Scientist: What surface does this minibinder cover on X-Pro aminopeptidase from Euryarchaeota?

The target sequence is: MNGLDSAIRDAGAAAYAAYGSSADAGVRYLTRFRTTDPVVYVKKQGERGILVIPQMEHERAVRESSAAVVTRADAGYLEYIKAGEPRWRATAHMIADLAAGPVLVPATFPLALARELESFHPVVLDAAGTVEGMRAVKTQDEIEQIRSVQRATEAAMERGIALIRASRSKGGILHLDDRPLTAEAVRAEMHTFLLARGCRGIDTIVSCGPDTALPHNLGTGPLLENEPIVIDIFPQDELSGYHADMTRTVVKGEPSPAIREMYEAVRDAKALGASEVRAGAVGADLHYAVVEFFRDRGYESNTQGFVHSLGHGVGLEVHEEPSLGPRGGALVAGNVITIEPGLYYPGTGGIRLEDMGAVTETGFDRFTQYTEELII

The 69-residue starting binder is: GITLEQFEAGFNQLLEQVFDLPESAEVDRFIPEIVRDYHAIKAIYKAGGDATAEARATFRKMRRFIAEH

Colleague: It covers a mostly helical patch, where the target's nonpolar Met56, Tyr77, Leu78 and Ile81 lie among positively charged Arg72, Lys82 and Arg87. The structures and binding effects we discuss are all computed predictions, not measurements.

Scientist: Take the best design so far as the parent each time. If we change the binder's Ile31 to Trp and Val35 to Glu, do we lose affinity?

Colleague: Yes, predicted affinity falls sharply. In the parent's second helix, Ile31 rests against target Arg87, and Val35 against target Ile81 and Lys82. The mutant has no reliable bound arrangement. Added bulk or a partly buried charge could be responsible.

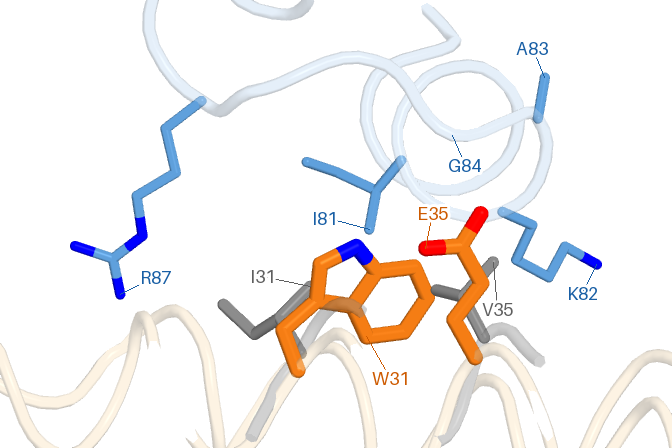
Ile31 to Trp and Val35 to Glu near target Ile81, Lys82 and Arg87, with old side chains gray, new ones orange and target residues blue. Only one of the repeated predictions is pictured each time, with dashes for its possible hydrogen bonds; some don't hold up in repeat predictions, and the text doesn't count them.

Scientist: What are Phe19 to Glu and Val35 to Asp likely to do to binding?

Colleague: Greatly diminish it, by prediction. Phe19, on the first helix, contacts target Arg72, Tyr77, Leu78, Ile81 and Arg87. The mutant cannot be placed confidently, but both substitutions put acids where nonpolar side chains pack, and taking water away from a charge is costly.

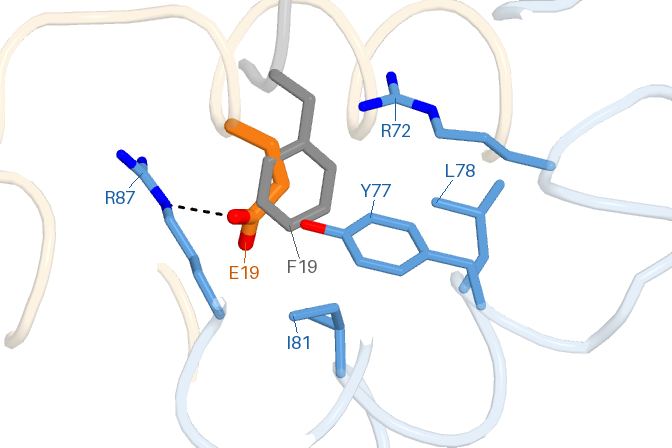
Phe19 to Glu beside target Arg72, Tyr77, Leu78, Ile81 and Arg87.

Scientist: How would you categorise Ile34 to Val: affinity-enhancing, affinity-reducing or affinity-neutral?

Colleague: Affinity-neutral, as modelled, so the parent stays. Neither side chain at this second-helix position steadily touches the target. Some packing against target Leu78 and Arg87 disappears elsewhere, apparently at little cost.

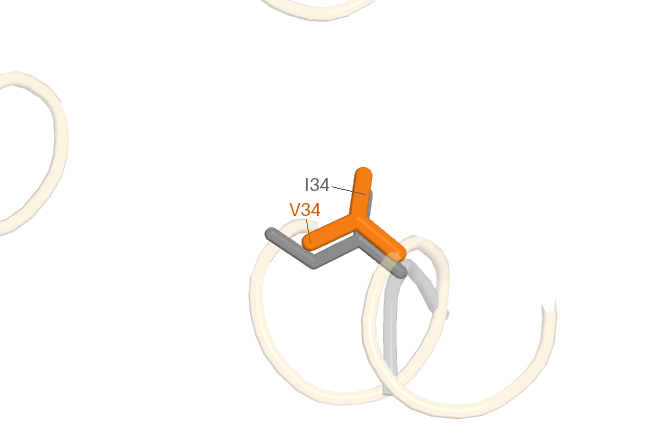
Ile34 to Val, with no target residue close enough to draw.

Scientist: Does the mutant with Phe11 to Thr and Glu16 to Lys hold on more tightly?

Colleague: Seemingly not; its predicted grip loosens greatly. On the parent's first helix, Phe11 lies against target Lys82, while Glu16 forms a salt bridge with target Arg72 and touches Leu78. The mutant's placement is uncertain. Losing the ring or putting a positive charge opposite Arg72 might each hurt.

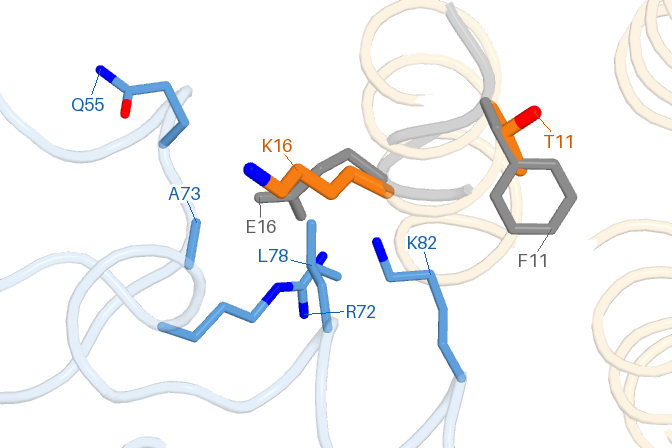
Phe11 to Thr and Glu16 to Lys, overlaid on the parent's pose, near target Arg72, Leu78 and Lys82.

Scientist: Rank Glu23 to Val with His39 to Gln against the parent: which binds more strongly?

Colleague: The mutant is predicted to be far stronger, and becomes the parent. In the binder's loop, Glu23 packs and pairs its charge with target Arg87, which valine only grazes. On the second helix, Gln39 keeps histidine's hydrogen bond to the backbone of target Lys82. Binder Glu8 also comes near the like-charged target Glu79. These contacts don't explain the gain, and neither substitution can be credited alone.

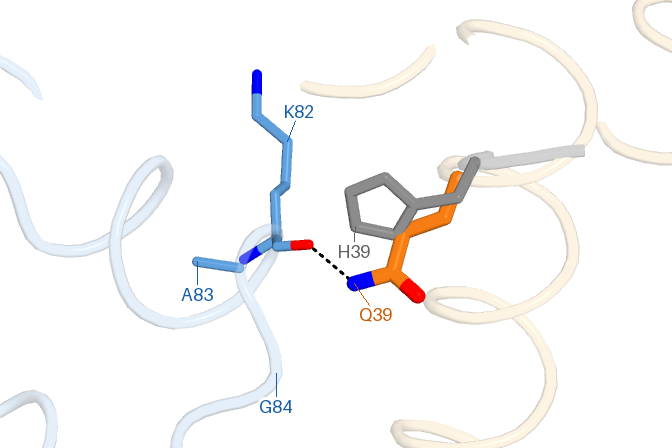
His39 to Gln beside target Lys82, Ala83 and Gly84.

Scientist: Would you expect Ile31 to Val with Tyr38 to Arg to loosen the hold?

Colleague: Yes, the computed hold loosens severely, leaving no dependable pose. In the parent, Ile31 meets target Arg87, and Tyr38, also on the second helix, leans on target Lys82. Valine has less reach, and arginine may repel that lysine.

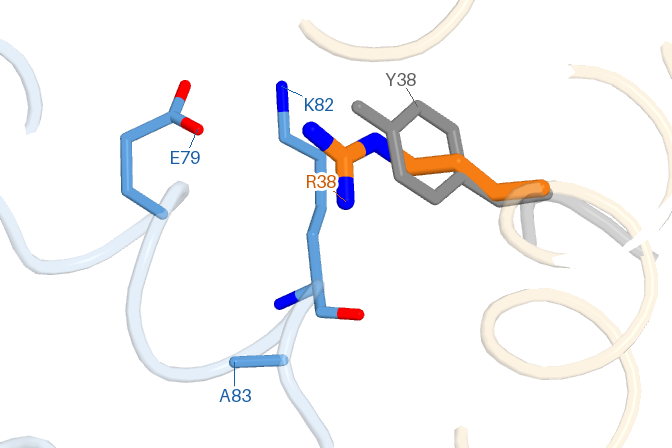
Tyr38 to Arg, overlaid on the parent's pose, near target Glu79, Lys82 and Ala83.

Scientist: If we make Glu16 to Lys alone, do we lose affinity?

Colleague: Yes, predicted affinity drops steeply. No convincing complex emerges, and this time a single substitution is enough. The likely reason is that a salt bridge to target Arg72 gives way to repulsion between positive charges.

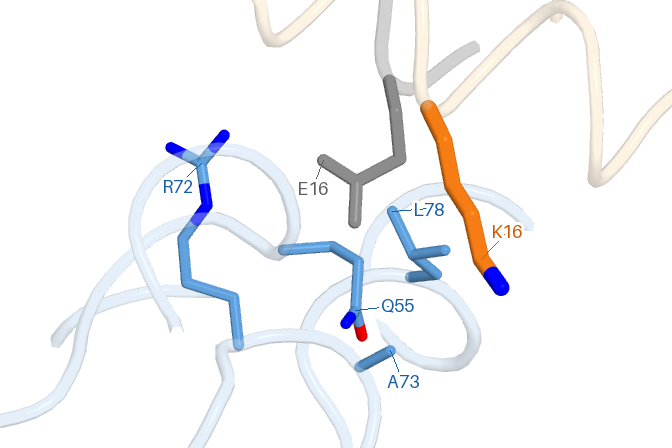
Glu16 to Lys near target Gln55, Arg72, Ala73 and Leu78.

Scientist: What are Val23 to Leu and Ile31 to Ser likely to do?

Colleague: They are expected to diminish binding greatly. The parent's Val23 just brushes target Arg87, while Ile31 packs against it. Small, polar serine may give up that packing or support within the binder, but with no trustworthy pose, leucine's part remains unclear.

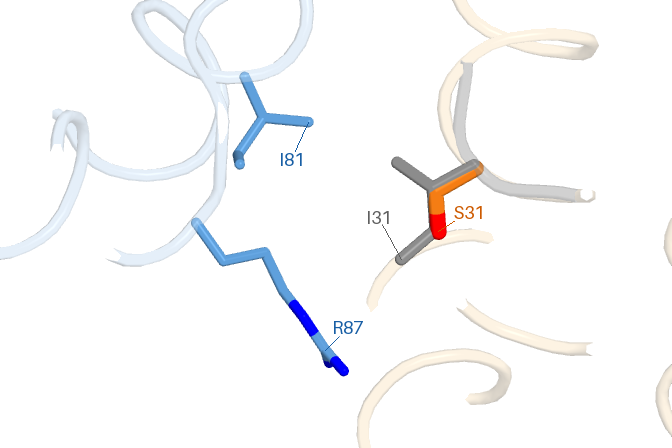
Ile31 to Ser, overlaid on the parent's pose, near target Ile81 and Arg87.

Scientist: Is Phe19 to Leu affinity-enhancing, affinity-reducing or affinity-neutral?

Colleague: Affinity-enhancing in the prediction, and it is carried forward. Leucine retains contact with target Tyr77 and Arg87, but gives up the ring's packing on Arg72, Leu78 and Ile81. Meanwhile binder Leu15 reaches target Lys82, and binder Glu16 gains a backbone hydrogen bond with Arg72. A smaller nonpolar side chain may let the first helix settle better.

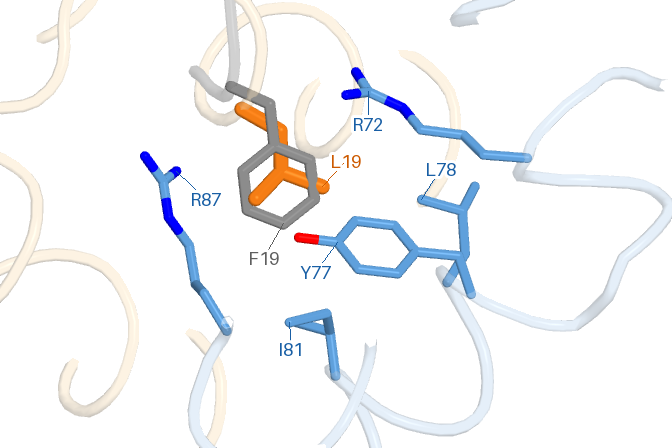
Phe19 to Leu among target Arg72, Tyr77, Leu78, Ile81 and Arg87.

Scientist: Does the mutant with Asp28 to Glu and Tyr38 to Glu grip more tightly?

Colleague: Seemingly not; its modelled grip is far looser. On the second helix, Glu28 makes a salt bridge to target Arg87, which Asp28 scarcely reaches, and Glu38 adds one to target Lys82 while still packing there. However, binder Glu8 loses its own bridge to Lys82, and binder Asp20 leaves target Met56 and nears the like-charged target Asp37. The new bridges may not repay those changes and the missing ring.

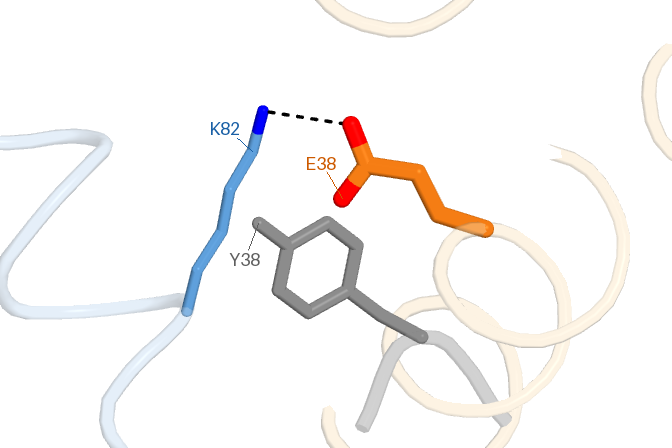
Tyr38 to Glu beside target Lys82.

Scientist: Which binds more strongly, the parent or the mutant with Asp20 to Asn and Pro32 to Ala?

Colleague: The mutant appears stronger in the prediction and becomes the parent. Asn20, on the first helix, stays against target Met56 and trades a salt bridge to target Arg72 for a hydrogen bond. Binder Ile31 loses its packing on target Arg87. Position 32 has no steady target contact either way, though alanine generally suits a helix better than proline. Either substitution could supply the gain.

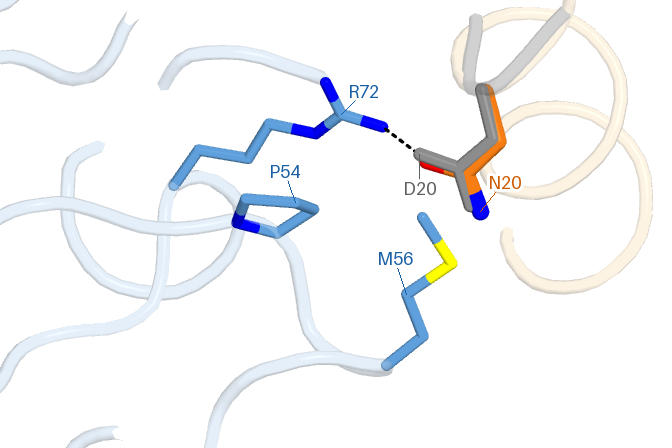
Asp20 to Asn near target Pro54, Met56 and Arg72.

Scientist: Would you expect Leu15 to Phe with Tyr38 to Glu to loosen the hold?

Colleague: Yes, the expected hold is much weaker. Phe15, on the first helix, touches target Leu78, Ile81 and Lys82 as leucine does, and Glu38 again bridges to Lys82. Binder Leu19 gains contacts, but binder Glu8 and Phe11 lose their bridge and packing with Lys82, and binder Asn20 leaves target Met56. Glu38 may compete with Glu8 for the lysine, though neither mutant carrying it isolates that effect.

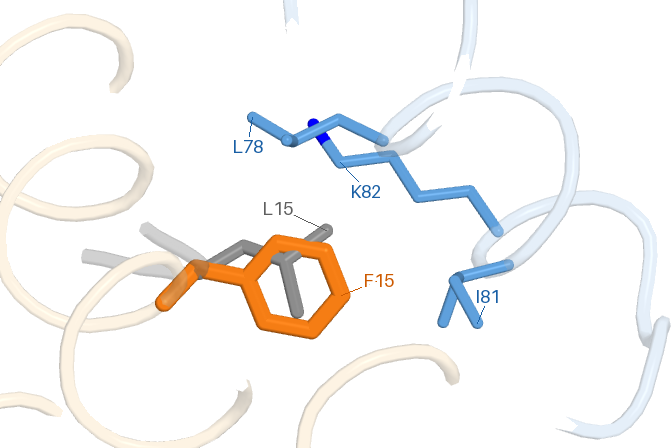
Leu15 to Phe beside target Leu78, Ile81 and Lys82.

Scientist: If we change Ile31 to Tyr and Gln39 to Glu, do we lose affinity?

Colleague: Yes, computed affinity falls a long way. Tyr31 packs against target Ile81 and Arg87, which Ile31 now only skims, and hydrogen-bonds to the Arg87 backbone. But Glu39 loses the hydrogen bond to the backbone of target Lys82. Unlike histidine or glutamine, charged glutamate has no side-chain hydrogen to donate, which may matter, as may tyrosine's bulk.

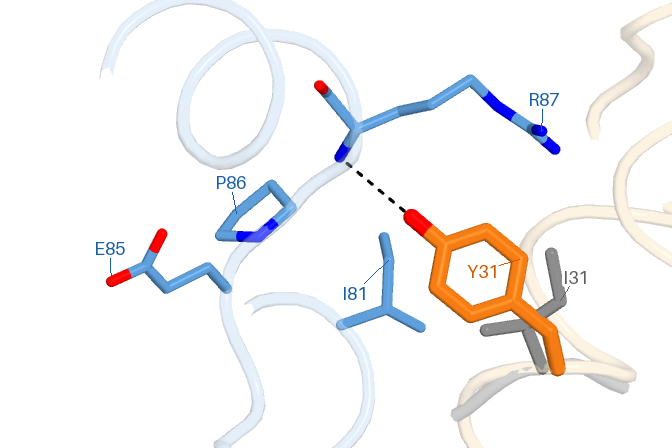
Ile31 to Tyr near target Ile81, Glu85, Pro86 and Arg87.

Scientist: Which design comes out best overall?

Colleague: The one combining Phe19 to Leu, Asp20 to Asn, Glu23 to Val, Pro32 to Ala and His39 to Gln. It has a confidently modelled interface and is predicted to bind far better than the start.

Its sequence is: GITLEQFEAGFNQLLEQVLNLPVSAEVDRFIAEIVRDYQAIKAIYKAGGDATAEARATFRKMRRFIAEH

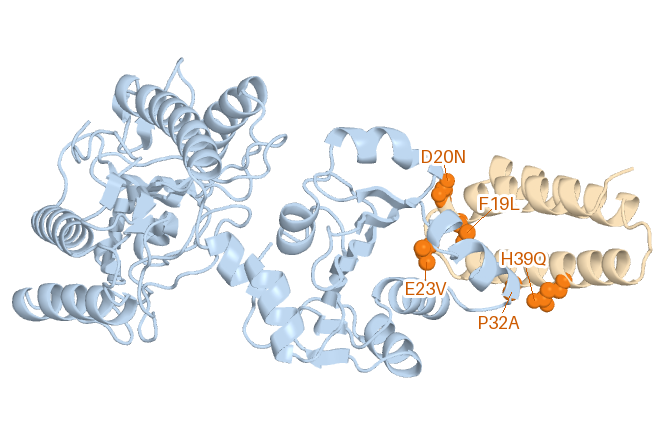
The final complex, with the target pale blue, the binder pale orange and side chains that differ from the start as orange spheres.

Scientist: So what does this target want from a binder?

Colleague: The predictions favor surrounding target Lys82 with an acid at binder position 8, aromatic rings at 11 and 38, and hydrogen-bonding side chains at 12 and 39. Nonpolar Leu15, Leu19 and Val35 cover the target's Tyr77, Leu78 and Ile81, with leucine preferred over phenylalanine at 19. Binder Glu16 and Asn20 engage target Arg72, and binder Asp28 pairs with target Arg87.

The clearest thing to avoid is lysine at 16. Paired substitutions also argue, less directly, against acids at 19, 35 or 39, either charge at 38, and replacing Ile31. Although this patch is rich in positive charge, extra salt bridges do not assure better predicted binding.